# Reading an antibody interface on a rubrerythrin diiron-binding domain, one mutant at a time

Target, the rubrerythrin diiron-binding domain-containing protein from Bacteria: MDIFQFAMQMEVDGEKYYRNLAKKAPHKGIANILNMLADDEMKHYNVFRELKSKTPEMLATQVLANAKNVFQKMKDESPDIKFDISDIELYKKAQEVEKESQDFYLEKSKEIKQQPQREMFLRIAEEEERHYFLLDHLIDFLSKPYTWLENAEFFHLDEY

Starting antibody Fv, heavy chain (H:) and light chain (L:), each numbered sequentially as shown: VH: EVKLVESGEGLVKPGGSLKLSCAASGFDFSVRRMSWVRQTPEKRLDWVAYIYNSGSSKYYADTVKGRFTISRDNARNTLYLQMSSLKSEDTAMYYCTRNRLLFNGGQLEVWGTGTTVTVSS VL: DIVMTQSQKFMSTSVGDRVSVTCKASQNVYDYLAWYQQKSGQSPKVVIYSASNRHSGVPDRFTGSGSGTDFTLTISNVQSEDLAEYFCHQYLFLPNTFGGGTKLEIK

Modelled complex:
């Protein structure tokens, strides 16, 4: 399996994981955020599919800014939100996999000779880092939703 | 050809220590998550530990946490399991495994030949 | 921990028959379920992953089905080389856990 097919497999597996997690999400706002992560994975898949033969355009992820808007709406609608945290392990697993994906794309970029392909691996690695940060905040939110929504860190989510 | 070959078999007394090694070849070891799985004399399969591609994250079954250490040397394509404070219930065939891709990384797609650890007084 | 139950420890069959090995998870694991085959004296090898996907090189007489908590490995037109022990394995939650195994024998 060449490196592009390997990357495509990773992104398909990630998209599926986030879609499954969204189906089980405790709130429609959380489901929306998880589906945004899945959409980013499919965006990356489509980029890797074409990257072998050409340099496709990739729009930068807006996942952090969009997630901030979802959190603000949840705060406005349900200030006393409480969640069943029995699935928190699945969010932590996703967070660790996003870090592993970032590390993988950074390492493999060192082996790519064609500069446009190498730069795309670096850009996707940066987007996996944004996924990591989003999941970190989701885990905090699911654990302590009231305290998190009142925390100043929430208001800076889109500055990453 | 993808190969995983374990070594370090031994007979040890309870409380003893042993280090297992797994030599990997035929694939890019540095980008793959790896695991140790054991099979007891009763044929039960128990996951023991896994380690992420860089070694940055390590996870252990509760039954071995604090006693076993998983590690890897990506320059030498080698996976390790340092076992200490061994108990009779640690007696098993130990397999080195290569995990599947990241989000399916708990699935064990390639298994080594196995190495035997026997703990008895 | 998620308990994976294979209620049949032994199953007898004849060459050409159809046999089904069942596995029940104590909670929803979606399709993060694999089946391994272990022949006497050998290491386990994966037959099915993601509940229903055949691993490369596995004959199409092996079929995985189910999702959530109830899973089945079906072997149609059983051959003598299919005599082995079969283990299910959930890999969604830590610790990743295995079923107790089902040994398939020919009469």
């Amino acid at each position: 399996m060449d490196i592009f097919q390997f990357a495509m497999q990773m992104e398909v597996d990630g998209e599926k994981y986030y879609r499954n997690l969204a189906k089980k999400a405790p709130h429609k706002g959380i489901a929306n955020i998880l589906n945004m992560l899945a959409d980013d994975e499919m965006k990356h898949y489509n980029v890797f599919r074409e990257l072998k033969s050409k340099t496709p355009e990739m729009l930068a992820t807006q996942v952090l800014a969009n997630a901030k808007n979802v959190f603000q709406k949840m705060k406005d609608e349900s200030p006393d939100i409480k969640f069943d945290i029995s699935d928190i392990e699945l969010y932590k697993k996703a967070q660790e996999v996003e870090k592993e994906s970032q590390d993988f794309y950074l390492e493999k970029s060192k082996e790519i000779k064609q500069q446009p392909q190498r730069e795309m691996f670096l850009r996707i690695a940066e987007e996996e880092e944004r996924h990591y940060f989003l999941l970190d905040h989701l885990i905090d939110f699911l654990s302590k939703p009231y305290t998190w929504l009142e925390n100043a860190e929430f208001f800076h989510l889109d500055e990453y | 050809e993808v190969k995983l070959v374990e070594s370090g078999e031994g007979l040890v007394k309870p409380g003893g220590s042993l280090k297992l090694s797994c030599a990997a070849s035929g694939f890019d070891f540095s980008v793959r998550r790896m695991s140790w799985v054991r099979q007891t004399p009763e044929k039960r399969l128990d996951w023991v530990a896994y380690i992420y591609n860089s070694g940055s994250s390590k996870y252990y079954a509760d039954t071995v946490k604090g006693r076993f250490t998983i590690s890897r040397d990506n320059a030498r394509n080698t996976l390790y399991l340092q076992m200490s404070s061994l108990k009779s219930e640690d007696t098993a065939m130990y397999y080195c495994t290569r995990n599947r891709l990241l989000f399916n990384g708990g699935q064990l797609e390639v298994w080594g030949t196995g190495t035997t650890v026997t703990v008895s007084s | 921990d998620i308990v994976m139950t294979q209620s049949q420890k032994f199953m007898s069959t004849s060459v050409g028959d159809r046999v089904s090995v069942t596995c029940k998870a104590s909670q929803n694991v979606y399709d993060y379920l694999a089946w391994y085959q272990q022949k006497s004296g050998q290491s386990p090898k994966v037959v099915i992953y993601s509940a229903s996907n055949r691993h490369s090189g596995v004959p199409d007489r092996f079929t995985g089905s189910g999702s959530g908590t109830d899973f089945t490995l079906t072997i149609s037109n059983v051959q003598s080389e299919d005599l082995a022990e079969y283990f299910c394995h959930q890999y969604l939650f830590l610790p990743n856990t295995f079923g107790g195994g089902t040994k398939l024998e020919i009469k």

Every structure, contact and ranking described here is computed; nothing has been measured in a laboratory.

## CDR-H1, with a touch of CDR-L3

Q: The first mutant carries two edits, H:Val31 to Glu and L:Tyr91 to Thr. H:Val31, in CDR-H1, packs against target Phe104 and Lys108. L:Tyr91, in CDR-L3, uses its backbone to hydrogen-bond target Lys93. Does the pair help or hurt?

A: It ranks worse than the starting design, which stays the current lead. The model settles on no reliable placement for either new residue, so there are no new contacts to read. One likely factor is that a charged Glu is a poor substitute for nonpolar Val beside Phe104, but the two edits cannot be told apart.

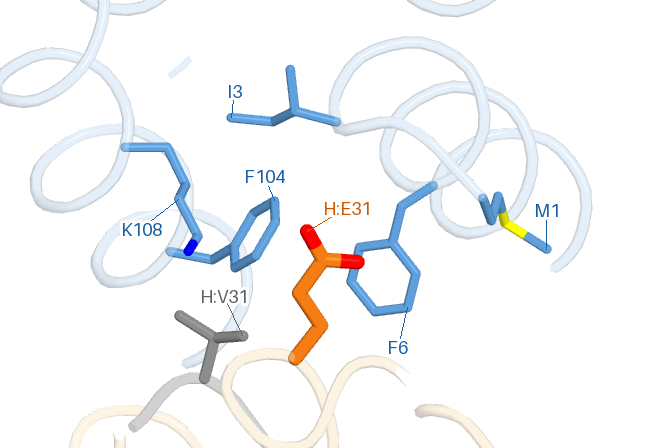
Close-up of H:Val31 to Glu with target Met1, Ile3, Phe6, Phe104 and Lys108; the old side chain is gray, the new one orange and the target's residues blue. The close-ups each come from a single predicted structure, whose polar contacts are dashed; the discussion ignores those that don't recur across predictions.

## CDR-H3, where it meets the target's helices

Q: Next come H:Tyr59 to Phe, in CDR-H2, and H:Phe103 to Met, in CDR-H3. H:Tyr59 only grazes target Glu96. H:Phe103 is far busier, packing on target Asp13, Gly14, Tyr17, Tyr18, Ala94 and Val97. Can Met take over that role?

A: This mutant is expected to hurt, and the current lead is unchanged. Again no dependable pose emerges. Met is nonpolar but lacks the flat aromatic ring of Phe, which may matter in so broad a contact. The Tyr59 edit travels with it, so the blame cannot be assigned.

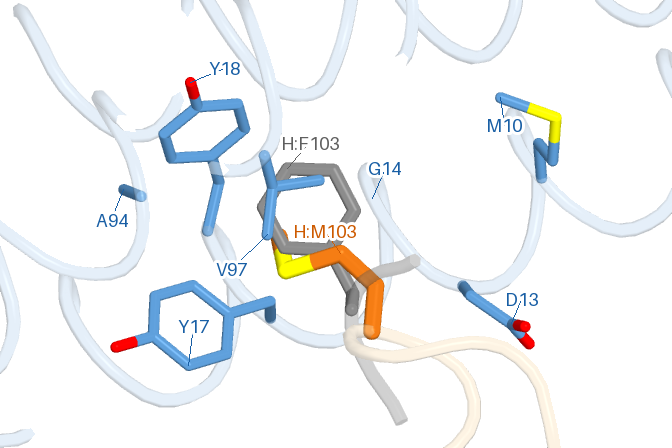
Close-up of H:Phe103 to Met with target Met10, Asp13, Gly14, Tyr17, Tyr18, Ala94 and Val97.

Q: Two more CDR-H3 positions change together: H:Arg100 to Tyr and H:Asn104 to His. H:Arg100 makes only slight contact with target Gln9, while H:Asn104 hydrogen-bonds target Asp13. What follows?

A: The mutant ranks worse than the current lead, which is kept. Its contacts cannot be read with confidence. Replacing Asn with the bulkier ring of His may disturb the bond to Asp13, though the Arg100 edit could contribute too.

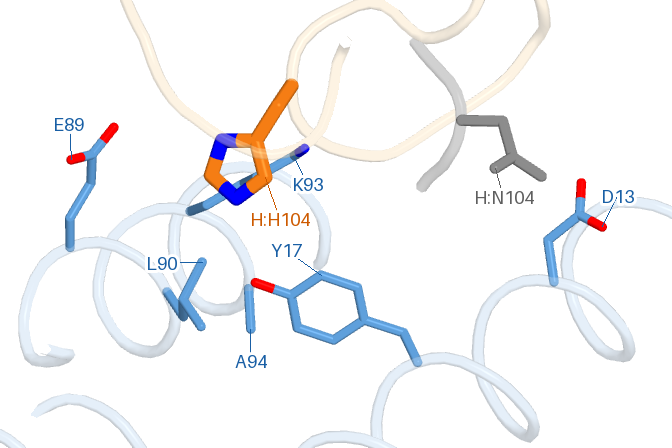
Close-up of H:Asn104 to His, the variant laid onto the earlier design's pose, with target Asp13, Tyr17, Glu89, Leu90, Lys93 and Ala94.

Q: Now H:Asn104 to Gln is tried alone. The old residue and its hydrogen bond to target Asp13 are the same as before, and Gln carries the same amide group on a longer side chain. Is that close enough?

A: Apparently not: this single edit ranks worse, and the current lead stands. The model offers no trustworthy new contact. The extra length may prevent Gln from keeping the bond that Asn makes with Asp13.

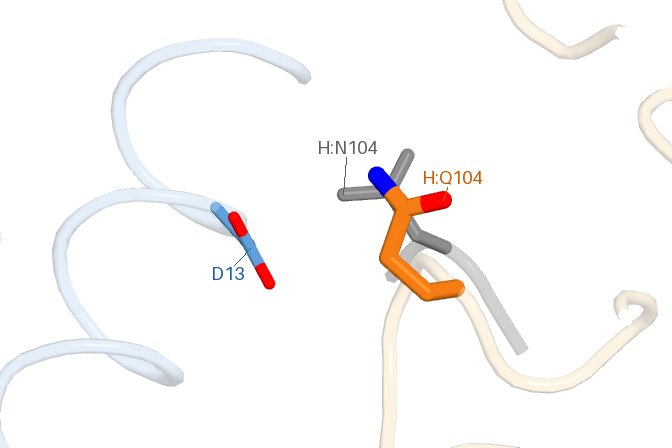
Close-up of H:Asn104 to Gln with target Asp13.

## CDR-L1, on the light-chain side

Q: Here the only edit is L:Asp31 to Tyr. L:Asp31 sits in CDR-L1 and forms a salt bridge with target Lys16. Can an aromatic side chain do as well there?

A: The prediction says no. The mutant ranks worse, the current lead is retained, and the new Tyr has no pose worth interpreting. A plausible reason is charge: Tyr is neutral and cannot form the salt bridge that Asp makes with Lys16.

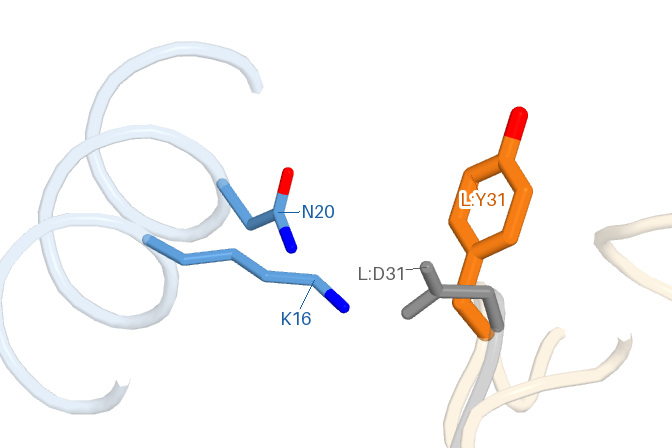
Close-up of L:Asp31 to Tyr, the variant laid onto the earlier design's pose, with target Lys16 and Asn20.

## CDR-H2, across the acidic helix

Q: This mutant joins H:Asn53 to Met, in CDR-H2, with H:Asn104 to Gln, the CDR-H3 edit already seen alone. H:Asn53 lightly touches target Glu100 and Phe104, and H:Asn104 still hydrogen-bonds Asp13. How does the combination fare?

A: It ranks far better and becomes the current lead, carrying both edits forward. The pose shifts. H:Met53 now packs on target Phe6, Glu100 and Phe104, and its backbone hydrogen-bonds Glu100, while H:Gln104 just brushes Asp13. H:Tyr50 and H:Ser56 gain hydrogen bonds to target Glu96 and Asp103, although H:Leu101 loses its packing on Phe6 and Met10. Since Gln104 alone ranks worse, the gain depends on Met53 being present, probably because a nonpolar side chain suits the two Phe residues. Met53 without Gln104 is untested.

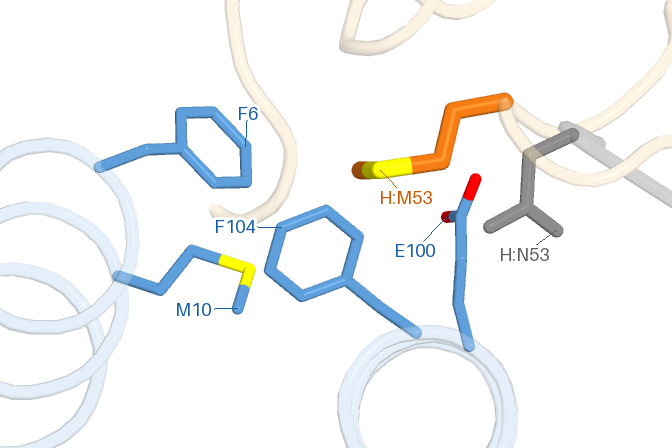
Close-up of H:Asn53 to Met with target Phe6, Met10, Glu100 and Phe104.

Q: One position earlier, H:Tyr52 to Leu is the sole edit. H:Tyr52 packs on target Glu96 and Glu100. Does trading the large aromatic side chain for a smaller nonpolar one help?

A: Yes, it is expected to help, and the mutant becomes the current lead. H:Leu52 keeps its packing on Glu100. Around it, H:Ser54 gains a hydrogen bond to target Asp103 and H:Leu102 reaches Asp13, but H:Leu102 gives up Val97 and Glu100. With contacts both won and lost, the model does not clearly explain the gain; the smaller size of Leu may ease the fit.

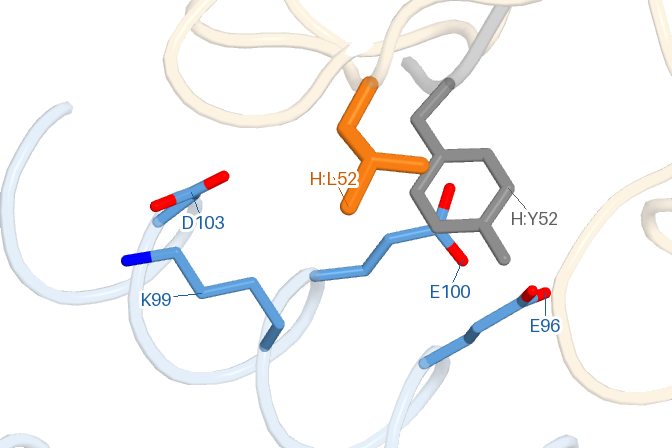
Close-up of H:Tyr52 to Leu with target Glu96, Lys99, Glu100 and Asp103.

## CDR-L3, at the light-chain edge

Q: Two CDR-L3 edits arrive together, L:Tyr91 to Leu and L:Phe93 to Trp. The backbone of L:Tyr91 hydrogen-bonds target Lys93, and L:Phe93 packs on target Ile85, Ser86 and Glu89. Is a bigger ring at 93 an advantage?

A: The mutant ranks far worse, so the current lead remains. L:Leu91 only skims Lys93, without the steady backbone bond, and L:Trp93 keeps Ser86 and Glu89 but not Ile85. The larger Trp may be too bulky for this edge, though the edit at 91 could be equally responsible.

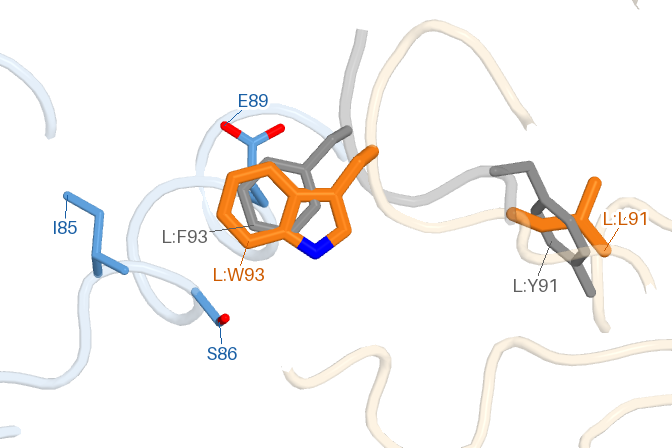
Close-up of L:Phe93 to Trp and L:Tyr91 to Leu with target Ile85, Ser86 and Glu89.

## CDR-H2 and its neighbors in CDR-H1 and CDR-H3

Q: Position 52 is edited again, this time H:Leu52 to His. In the current lead, H:Leu52 packs on target Glu100. Might His, which can carry a positive charge, suit that acidic neighbor?

A: No such benefit is predicted. The mutant ranks far worse, and the current lead keeps its Leu. The model gives no reliable pose, so the reason stays tentative: polar His may be a poorer packing partner than Leu here.

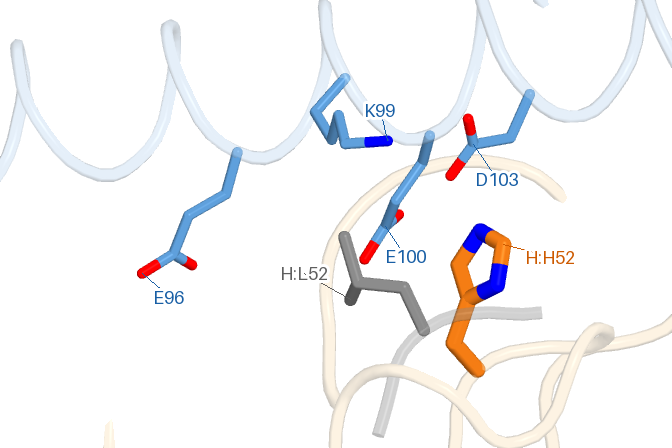
Close-up of H:Leu52 to His with target Glu96, Lys99, Glu100 and Asp103.

Q: What if two nonpolar positions both become aromatic, with H:Val31 to Tyr in CDR-H1 and H:Leu102 to Phe in CDR-H3? In the current lead, H:Val31 has only faint contact with target Met1 and Phe104, and H:Leu102 packs on Met10 and Asp13.

A: This mutant ranks better and takes over as the current lead with both edits. H:Tyr31 now packs on target Met1, Phe6, Phe104 and Lys108; H:Phe102 covers Phe6, Gln9, Met10 and Asp13. H:Asp28 also hydrogen-bonds the backbone of Met1, and H:Ser30 bonds Lys108, while H:Ser54 drops its hydrogen bond to Asp103. The larger aromatic side chains probably cover more of the nonpolar surface, but neither edit is tested alone.

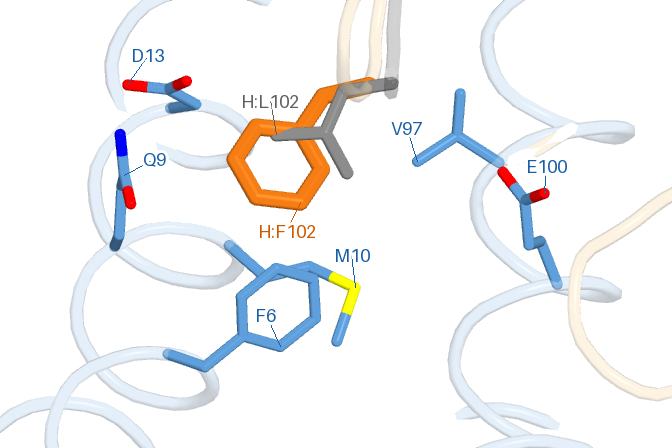
Close-up of H:Leu102 to Phe with target Phe6, Gln9, Met10, Asp13, Val97 and Glu100.

Q: H:Lys58 to Ser removes a positive charge from CDR-H2. H:Lys58 has no lasting contact with the target. Does the loss matter?

A: Hardly: the mutant ranks level with the current lead, which is kept. H:Ser58 has no steady contact either. Elsewhere H:Ser56 gains packing on target Asp103 and H:Tyr31 loses Met1. A position that does not touch the target would be expected to matter little.

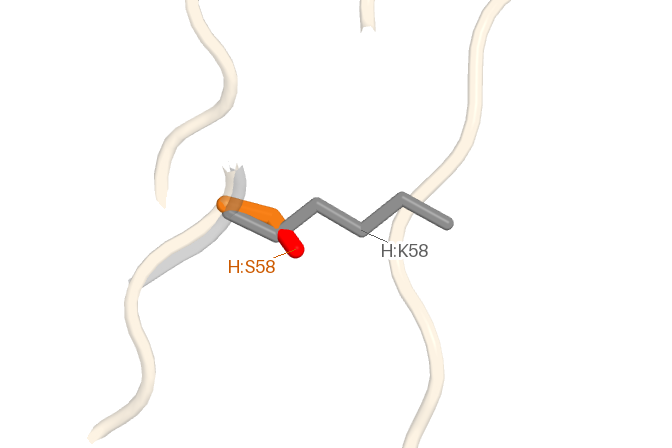
Close-up of H:Lys58 to Ser, with no target residue near enough to be drawn.

## Charge at CDR-L1 and CDR-H1

Q: Two light-chain edits come next, L:Tyr32 to Glu in CDR-L1 and L:Asn96 to Trp in CDR-L3. L:Tyr32 packs on target Leu90 and Lys93; L:Asn96 makes no steady contact. Would an acid facing Lys93 be an improvement?

A: Overall the mutant ranks worse, and the current lead holds. L:Glu32 does form a salt bridge with Lys93, yet its packing on Leu90 is gone, and L:Trp96 finds no steady partner. Perhaps the new charge pair does not repay the lost aromatic contact, but the Trp96 edit clouds the reading.

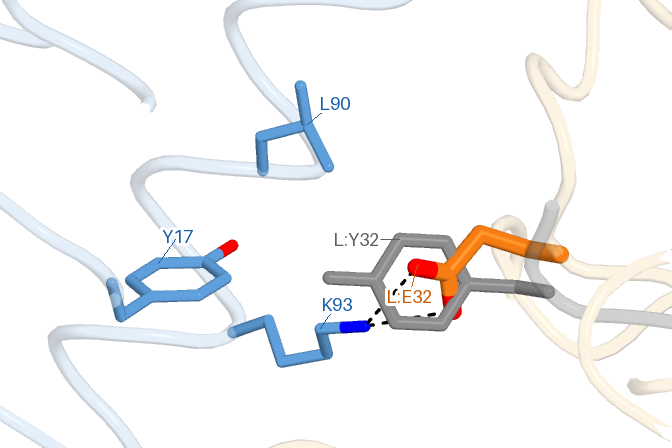
Close-up of L:Tyr32 to Glu with target Tyr17, Leu90 and Lys93.

Q: In CDR-H1, H:Ser30 to Asp is the single edit. H:Ser30 hydrogen-bonds target Lys108. Does a full negative charge do better?

A: The two rank about equal, so the current lead is not replaced. H:Asp30 makes a salt bridge with Lys108 but also sits near the like charge of target Glu111, and H:Tyr31 loses Met1. Attraction to one neighbor may be offset by repulsion from the other.

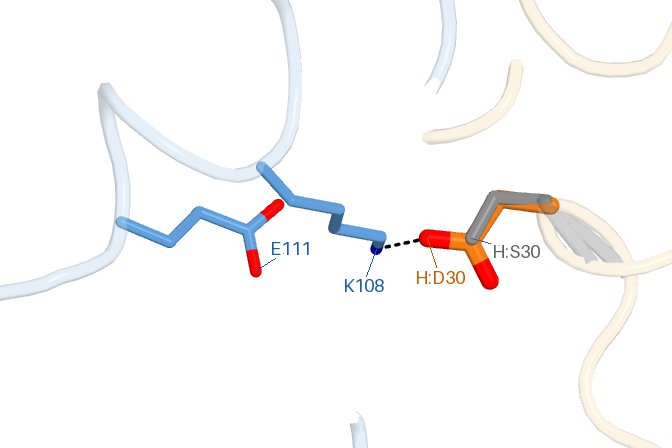
Close-up of H:Ser30 to Asp with target Lys108 and Glu111.

## Both chains at once

Q: This mutant combines H:Arg33 to Leu, in CDR-H1, with L:Leu92 to Phe, in CDR-L3. H:Arg33 forms salt bridges with target Glu96 and Glu100, and L:Leu92 packs on Glu89. What is the cost or benefit?

A: A large cost is predicted: it ranks far worse, leaving the current lead in place. The pose shifts. H:Leu33 has no steady contact, L:Phe92 moves to target Tyr17 and Asn20, and H:Tyr50 loses its hydrogen bond to Glu96. Losing the positive charge between two acids is a likely contributor, though L:Phe92 may share the blame.

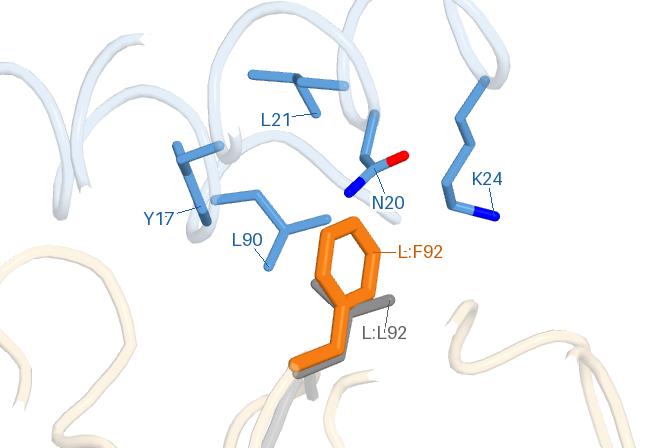
Close-up of L:Leu92 to Phe, the old binder laid onto the new pose, with target Tyr17, Asn20, Leu21, Lys24 and Leu90.

Q: Finally, H:Phe102 to Pro in CDR-H3 is paired with L:Asp31 to Glu in CDR-L1. H:Phe102 packs on target Phe6, Gln9, Met10 and Asp13. L:Asp31 no longer has a steady contact in the current lead. Does losing the Phe ring hurt?

A: Not noticeably; the mutant ranks about the same, and the current lead stays. H:Pro102 packs on Val97 and Glu100 instead, L:Glu31 barely meets Lys24, and H:Gln104 gains a hydrogen bond to Asp13. These new contacts may make up for the lost ones, but the model does not settle the matter.

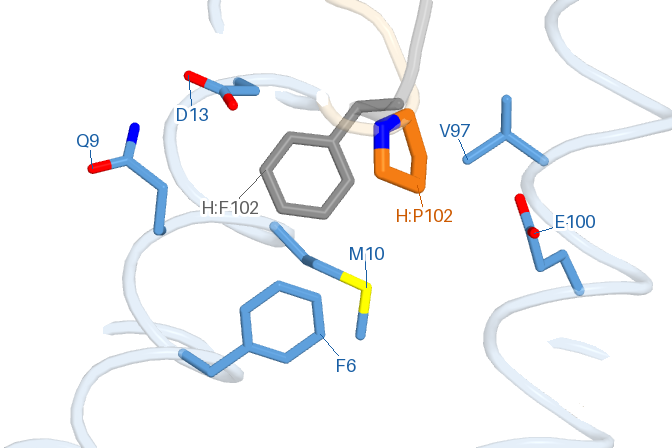
Close-up of H:Phe102 to Pro with target Phe6, Gln9, Met10, Asp13, Val97 and Glu100.

## The whole interface

The best design overall is the lead set by H:Val31 to Tyr with H:Leu102 to Phe. It also carries H:Tyr52 to Leu, H:Asn53 to Met and H:Asn104 to Gln, and it ranks far better than the starting design.

Best design, heavy and light chains: VH: EVKLVESGEGLVKPGGSLKLSCAASGFDFSYRRMSWVRQTPEKRLDWVAYILMSGSSKYYADTVKGRFTISRDNARNTLYLQMSSLKSEDTAMYYCTRNRLFFQGGQLEVWGTGTTVTVSS VL: DIVMTQSQKFMSTSVGDRVSVTCKASQNVYDYLAWYQQKSGQSPKVVIYSASNRHSGVPDRFTGSGSGTDFTLTISNVQSEDLAEYFCHQYLFLPNTFGGGTKLEIK

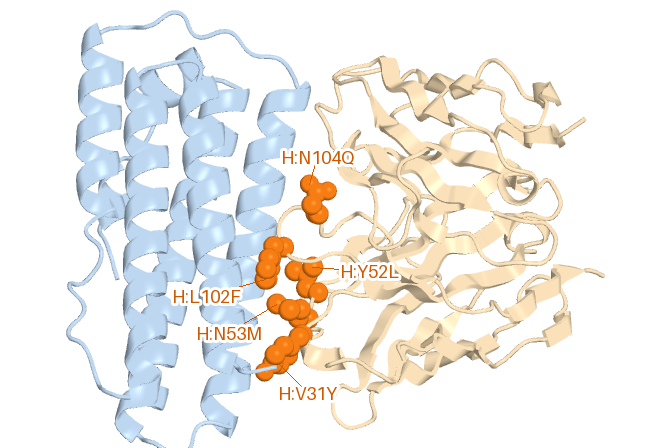
The whole final complex, target pale blue and binder pale orange, with the side chains that differ from the start as orange spheres.

## What this target wants from a binder

The predictions favor a heavy chain that does two jobs. The first is to cover the nonpolar patch around target Met1, Phe6, Met10 and Phe104. H:Met53 and H:Tyr31 do this in the best design, with H:Phe102 beside them. Nonpolar or aromatic side chains suit these positions, although Tyr31 and Phe102 are only tested together, and Pro at 102 ranks about level in its paired mutant.

The second job is to answer the acids. H:Arg33 faces target Glu96 and Glu100, and the predictions favor keeping its positive charge, with some doubt because its replacement came with another edit. At H:52, Leu is favored over Tyr, and His is best avoided. H:Phe103 packs broadly in CDR-H3, and keeping it looks prudent.

H:104 depends on context: Gln is expected to hurt in the starting design, yet it sits in the best one alongside Met53. H:30 accepts Ser or Asp about equally, and H:58 tolerates the loss of Lys.

On the light chain, the favored pattern keeps Tyr at 32, Tyr at 91, Leu at 92 and Phe at 93, near target Ser86, Glu89, Leu90 and Lys93. Every alternative tried there ranks worse, but always with a second edit. L:Asp31 matters in the starting pose, where Tyr is expected to hurt; in the later pose it has no steady contact.

What to avoid, then, is giving up packing or a well-placed charge for a new interaction that only looks attractive on its own.